Side-chain recognition in a nanobody against a Bacteroides sigma-70 factor

The target is the RNA polymerase sigma-70 factor from Bacteroides: MADKELILGLRQGDTKAFTVLYRKYWAKVYNFSRVYLSSVDDAEDVVQAVFLKLWESREFIRENDKLDSFLFIITRNLIFNQFRRSFNENAYRETVLSVIDSHLTNDVEEQIFVTDLKAYVDLLIKELSPRQQEIYRLSRMEYLTYREIAVRLSISEKTVERHINDALKILRKNLLIYSIFLSI

The starting nanobody, numbered sequentially along its chain: QVQLQESGGGLVQAGGSLRLSCAASGTDIRHDIIGWYRQAPGKEREFVATIFGRNMKLYADSVKGRFTISRDNAKNTVYLQMNSLKPEDTAVYYCAVDAGTSAASGDPFTYWGQGTQVTVSS

Here is the predicted structure of the unmutated complex.
Amino acid sequence: MADKELILGLRQGDTKAFTVLYRKYWAKVYNFSRVYLSSVDDAEDVVQAVFLKLWESREFIRENDKLDSFLFIITRNLIFNQFRRSFNENAYRETVLSVIDSHLTNDVEEQIFVTDLKAYVDLLIKELSPRQQEIYRLSRMEYLTYREIAVRLSISEKTVERHINDALKILRKNLLIYSIFLSI
Amino acid sequence: QVQLQESGGGLVQAGGSLRLSCAASGTDIRHDIIGWYRQAPGKEREFVATIFGRNMKLYADSVKGRFTISRDNAKNTVYLQMNSLKPEDTAVYYCAVDAGTSAASGDPFTYWGQGTQVTVSS
């Protein structure tokens, strides 16, 4: 069953669609969590929390969203915010370095950009500060120059540049982690 | 061969309680998705509760706070504790299992029990 059909059923509160989604994705969420959490019980708790959050948030998932992107955001947030005590920072760091090396030597990053980048970026933009969201959108979606943005928002070009650089840093970091989630 | 046997239904006055049991054989329910559905006369079968994985539970809005699904892995049995029963809860209650083999039809539940009648008098 295609993810589009599952999302539509999920939004309508169809528990059969939710059950198919759970069956399709639970192992990916579990395996990703086990990279960063040494406890089997903690990884199982993440799986439970992720799918409960997916169900509770079902009306906010848009029909053109990607389930992989949405599940990644929920999973990442739960691991880093709620299971921080169990978080294996060394495994996280090693995984990021391995993905950087792999992606720098092949075209996987271009494939990610083609298929899932828009949905992923849209979800990550919501995590930026309101000011960063506005500046990022003006620059990347409306194609305004830093000078034009500075004039419109009555701030300096240097301030615009700083916000863009901070936003891009956040997006780049999460892109690397997301590619790990996709590859599992 | 997977078989499901519901029990525990009956007649009860409004405000009362019942506990339904679903004894499974031919599968290990530890790893299955197990659900309760109900069907009132002349109506479509509707979702009541599901238990996923270790302890994730979903409930229909109409029963949330009144019904509790649970699982006893040692007895290979799933339960539905029904409290504060209302006449609207009158239905045949079915348990169902997704044993991991049903994906092609779009209906995740492959195996269904015969049902047990619950009647709630006013």
């Amino acid at each position: 069953m295609a993810d589009k059909e599952l999302i539509l059923g999920l939004r309508q509160g169809d528990t059969k669609a939710f059950t198919v989604l759970y069956r399709k994705y639970w192992a990916k969420v579990y395996n990703f969590s086990r990279v960063y959490l040494s406890s089997v019980d903690d990884a199982e708790d993440v799986v439970q929390a992720v799918f409960l959050k997916l169900w509770e948030s079902r009306e906010f998932i848009r029909e053109n969203d990607k389930l992989d992107s949405f599940l990644f955001i929920i999973t990442r947030n739960l691991i880093f915010n709620q299971f921080r005590r169990s978080f294996n920072e060394n495994a996280y760091r090693e995984t990021v370095l391995s993905v950087i090396d792999s992606h720098l030597t092949n075209d996987v990053e271009e494939q990610i950009f083609v298929t899932d980048l828009k949905a992923y970026v849209d979800l990550l933009i919501k995590e930026l500060s309101p000011r960063q969201q506005e500046i990022y959108r003006l620059s990347r979606m409306e194609y305004l120059t830093y000078r034009e943005i500075a004039v419109r928002l009555s701030i300096s070009e240097k301030t615009v540049e700083r916000h863009i650089n901070d936003a891009l840093k956040i997006l780049r970091k999460n892109l690397l982690i997301y590619s790990i989630f996709l590859s599992i | 061969q997977v078989q499901l046997q519901e029990s525990g239904g009956g007649l009860v006055q409004a405000g009362g309680s019942l506990r339904l049991s679903c004894a499974a054989s031919g599968t290990d329910i530890r790893h299955d998705i197990i659900g309760w559905y109900r069907q009132a006369p002349g109506k479509e079968r509707e979702f009541v509760a599901t238990i996923f994985g270790r302890n994730m539970k979903l409930y229909a809005d109409s029963v949330k706070g009144r019904f509790t699904i649970s699982r006893d892995n040692a007895k290979n049995t799933v339960y539905l504790q029904m409290n504060s029963l209302k006449p609207e809860d009158t239905a045949v209650y079915y348990c169902a299992v997704d044993a991991g083999t049903s994906a092609a039809s779009g209906d995740p539940f492959t195996y269904w029990g015969q049902g047990t009648q619950v009647t709630v008098s006013s």

All structures and binding effects described here are predicted by computation, and none has been measured in the laboratory.

1. The first candidate carries L58I in the nanobody's CDR2, a swap predicted to stabilize the complex. Leucine and isoleucine both rest against target F18 and W55, while binder D98 gains a contact with target T19. Moving the branch closer to the backbone may improve the fit to these aromatic rings, although the unchanged partners leave the cause unclear. This candidate becomes the baseline, the design on which further swaps are made and against which they are judged.

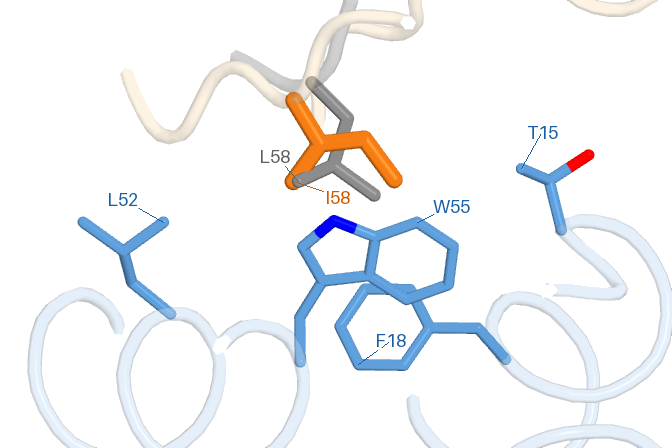
L58I near target T15, F18, L52 and W55, with the old side chain in gray, the new one in orange and target residues in blue. These views use one predicted model apiece and draw its polar contacts as dashes; the text counts only contacts that most of the models share.

2. F109S, in CDR3, is predicted to destabilize the complex severely. Phenylalanine lies against target K16 and T19, whereas the small, polar serine finds no lasting partner. CDR2 also suffers: F52 loses target T19, and M56 loses target F18 and Y22. The ring therefore seems to help seat the nanobody as a whole. F109 is retained.

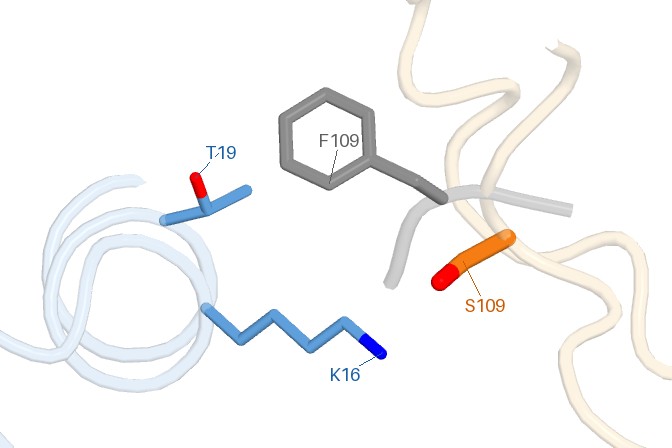
F109S beside target K16 and T19.

3. With R54I in CDR2, the complex is predicted to be less stable. Arginine forms salt bridges to an acidic patch of the target, D41, E44 and D45, while isoleucine merely leans on E44. The likely cost is giving up charge pairing without gaining much packing in return. The baseline stands.

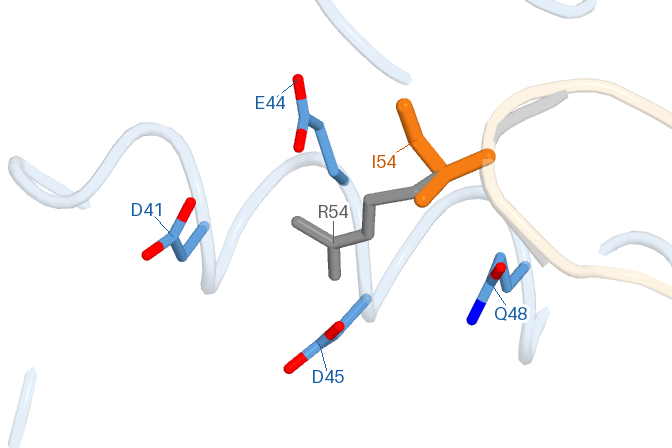
R54I with target D41, E44, D45 and Q48.

4. K57R+D98E, spanning CDR2 and CDR3, is predicted to destabilize the complex greatly. In the baseline, K57 only grazes target L52, but D98 touches target T19 and holds target R23 through a salt bridge and a backbone hydrogen bond. The candidate yields no reliable binding arrangement, so the loss cannot be traced to either swap. Both preserve charge, which evidently does not guarantee a fit, and both are dropped.

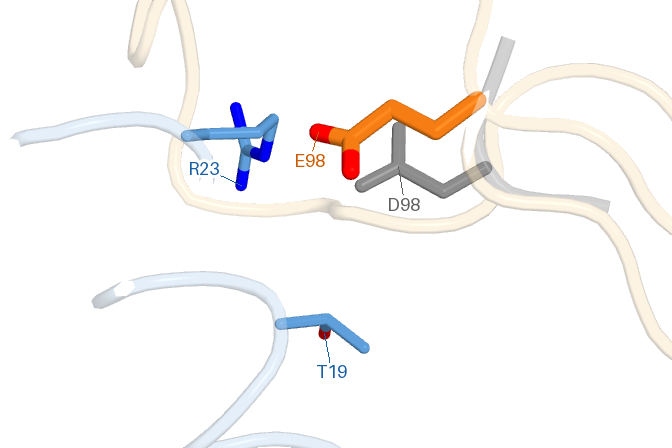
The D98E swap of this pair, near target T19 and R23.

5. G53P, in CDR2, is predicted to stabilize the complex. Glycine hardly reaches target Y22, whereas the proline ring packs against it. Proline also restricts the backbone and may hold the loop in a useful shape. Nearby, binder R54 settles against target E44 but gives up its salt bridge to D45, F52 loses target T19, and N55 loses a backbone hydrogen bond to target Q48. The gains apparently outweigh these losses, and P53 joins the baseline.

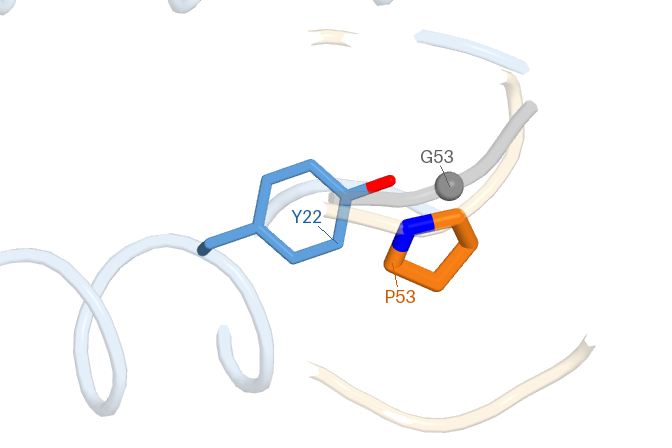
G53P next to target Y22.

6. The prediction for D98E+G106I, both in CDR3, is a destabilized complex. Glutamate keeps the contact with target T19 and the salt bridge to R23, but the backbone hydrogen bond to R23 disappears. Isoleucine packs against target M1, which glycine only brushes along with V20. The longer acid may sit less well against R23, or the branched residue may strain the loop; the pair does not separate these possibilities. Neither swap is kept.

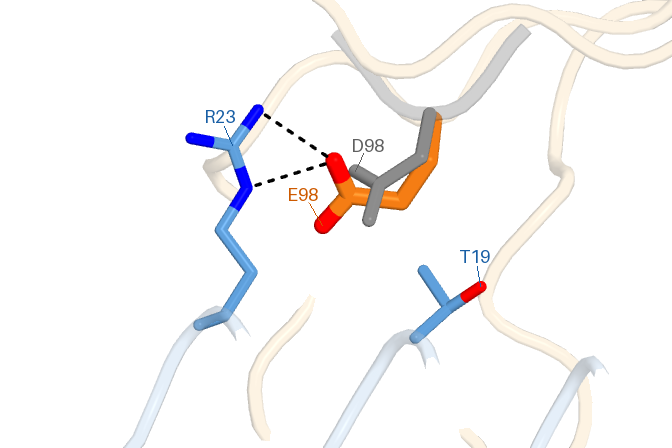
The D98E swap that accompanies G106I, with target T19 and R23.

7. Swapping M56Q in CDR2 is predicted to cause a large loss of stability. Methionine occupies a mostly hydrophobic pocket lined by target F18, Y22, Q48, F51 and L52. With glutamine, no dependable placement of the nanobody emerges. The side chains are similar in length, so the probable problem is the cost of burying a polar amide among nonpolar groups. The baseline keeps M56.

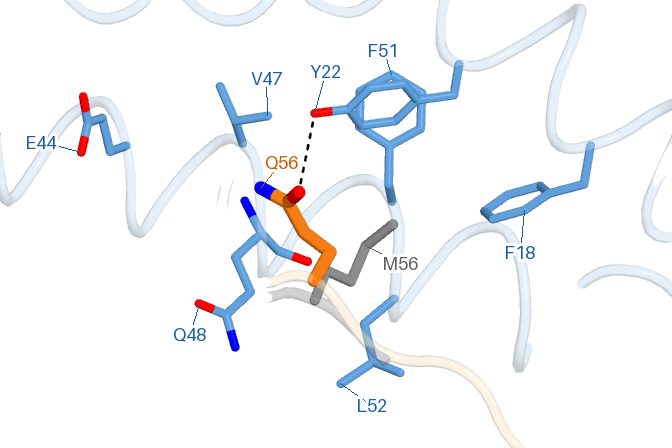
M56Q among target F18, Y22, E44, V47, Q48, F51 and L52.

8. R54Y leaves the predicted stability essentially unchanged. Arginine here packs against target E44 and pairs with its charge. Tyrosine forfeits the salt bridge but spreads across target W26, E44 and V47. Its broad ring appears to repay the lost charge pairing, which isoleucine, reaching only E44, could not do. With no clear gain, R54 stays in the baseline.

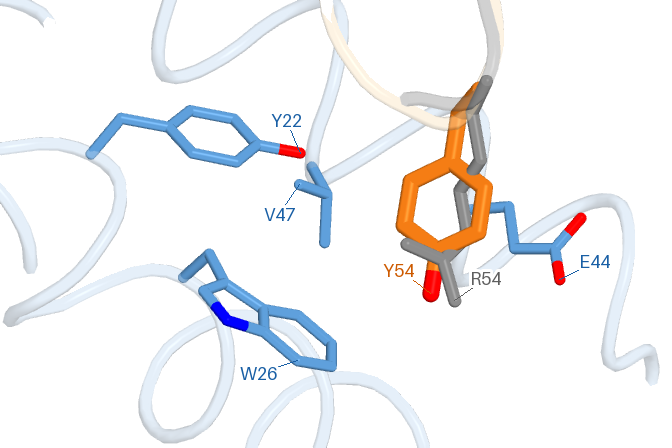
R54Y with target Y22, W26, E44 and V47.

9. In CDR3, P108L is predicted to destabilize the complex. Proline fits against target K16, T19 and V20, and leucine, despite its size, misses V20. Binder D107 also stops packing against target K16, and I33 in CDR1 loses target Y22. The compact ring probably shapes the loop as well as supplying contact surface, so a larger hydrophobic group is no substitute. The swap is discarded.

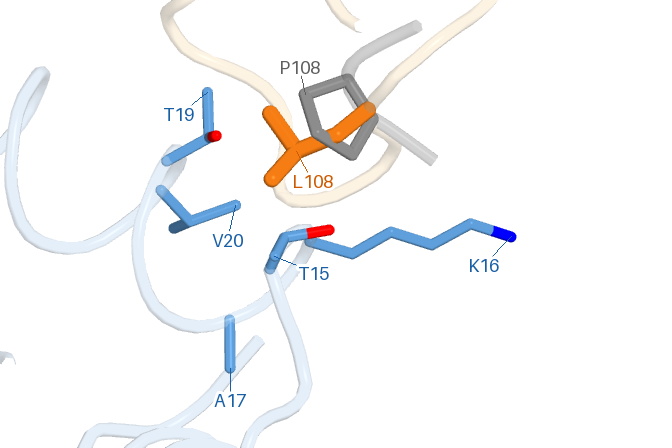
P108L beside target T15, K16, A17, T19 and V20.

10. Together in CDR2, R54F+M56L are predicted to stabilize the complex. Phenylalanine trades the salt bridge to target E44 for packing on W26, E44 and V47. Leucine keeps methionine's partners, target F18, Y22, Q48, F51 and L52. Backbone hydrogen bonds also appear, from binder P53 to target Y22 and from N55 to target Q48, suggesting a better seated loop. Neither swap is tested alone, so the credit belongs to the pair, which enters the baseline.

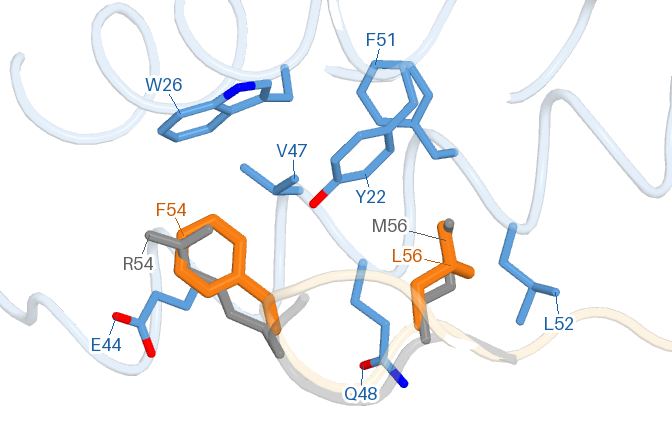
R54F+M56L with target Y22, W26, E44, V47, Q48, F51 and L52.

11. F54Y+I58E, again in CDR2, is predicted to destabilize the complex sharply. Baseline F54 covers target W26, E44 and V47, and I58 meets target F18 and W55, but the candidate has no trustworthy bound pose. Tyrosine was tolerated at position 54 earlier, so suspicion falls on the charged glutamate at an aromatic surface, although it is not tested alone. The baseline is unchanged.

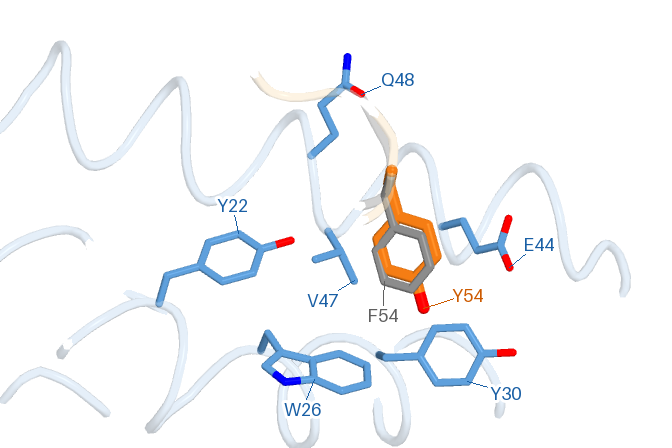
The F54Y swap of this pair, near target Y22, W26, Y30, E44, V47 and Q48.

12. For P53A, the predicted effect is destabilizing. Alanine preserves the backbone hydrogen bond to target Y22 but loses proline's packing on that residue. Binder N55 also loses its hydrogen bond to target Q48, and F109 its contact with target T19. Together with the glycine comparison, this suggests that proline's ring matters, through surface, stiffness or both. P53 remains.

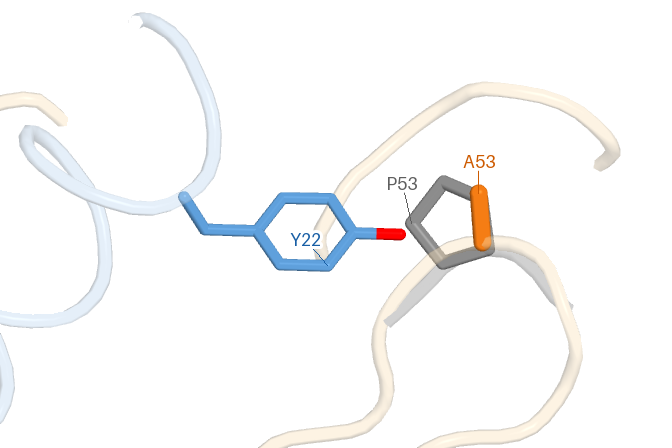
P53A next to target Y22.

13. L56Y is predicted to leave the complex far less stable. Tyrosine still meets target F18, Y22 and L52 but lacks leucine's contacts with Q48 and F51. The surrounding interface shifts: binder I58 moves from target W55 to T15, and F54 picks up target Y30. Hydrogen bonds from framework Y37 to target T15 and from N55 to target Q48 vanish. The bulky, polar-tipped ring probably cannot settle into the pocket, and L56 is kept.

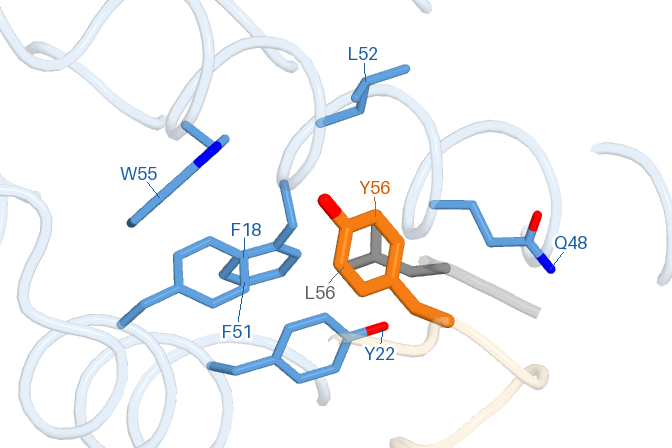
L56Y among target F18, Y22, Q48, F51, L52 and W55.

14. N55G, in CDR2, makes no appreciable difference to predicted stability. Asparagine's backbone hydrogen bond to target Q48 gives way to a glancing contact, and binder L56 also loses its packing on Q48. These interactions may contribute little, or glycine's freedom may offset their loss. The baseline retains N55.

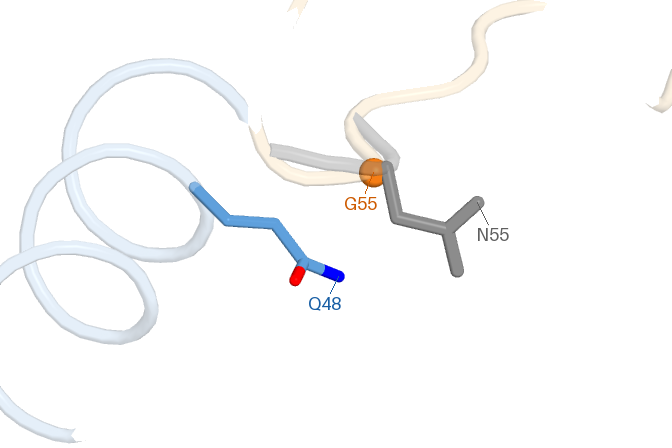
N55G beside target Q48.

15. G106D, in CDR3, is predicted to be about neutral. Glycine skims target V20, and aspartate only skims target M1. The position appears to lie at the edge of the interface, where the added charge finds no partner. The swap is not carried forward.

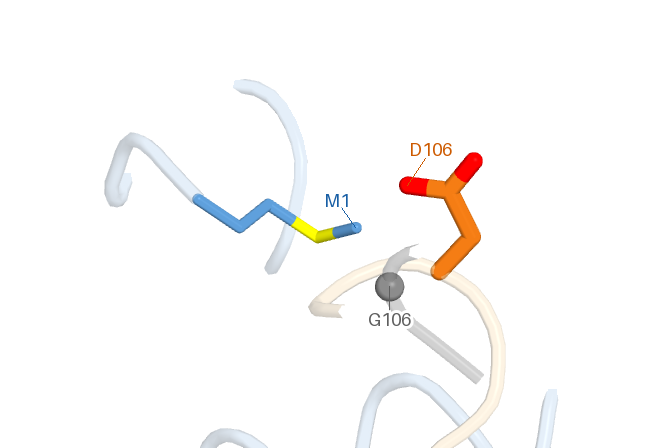
G106D near target M1.

The best design is candidate 10, which carries G53P+R54F+M56L+L58I and is predicted to form a much more stable complex than the starting nanobody: QVQLQESGGGLVQAGGSLRLSCAASGTDIRHDIIGWYRQAPGKEREFVATIFPFNLKIYADSVKGRFTISRDNAKNTVYLQMNSLKPEDTAVYYCAVDAGTSAASGDPFTYWGQGTQVTVSS

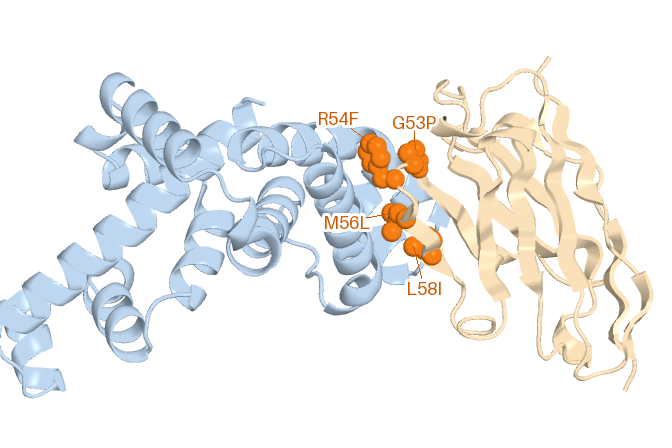
The final complex, with the target in pale blue, the nanobody in pale orange and the side chains that differ from the start as orange spheres.

On this helical face of the target, the predictions favor a closely fitted, largely hydrophobic CDR2. Binder position 56 calls for a medium-sized nonpolar chain, leucine or methionine, in the pocket around target F18, Y22 and F51. Isoleucine suits position 58 against target F18 and W55, and proline suits position 53 against target Y22. Position 54 accepts either arginine for the acidic patch or an aromatic ring over target W26, E44 and V47, with phenylalanine alongside L56 the best combination tried.

In CDR3, the predictions favor keeping P108 and F109 on the target helix bearing K16, T19 and V20. Binder D98 and D107 supply salt bridges to target R23 and K16, while positions 55 and 106 show some latitude. The swaps to avoid are those that put a polar or oversized group at 56, remove the rings at 53, 108 or 109, or place isoleucine at 54. A charge at 58 and a longer acid at 98 also look unfavorable, though each is seen only alongside another swap.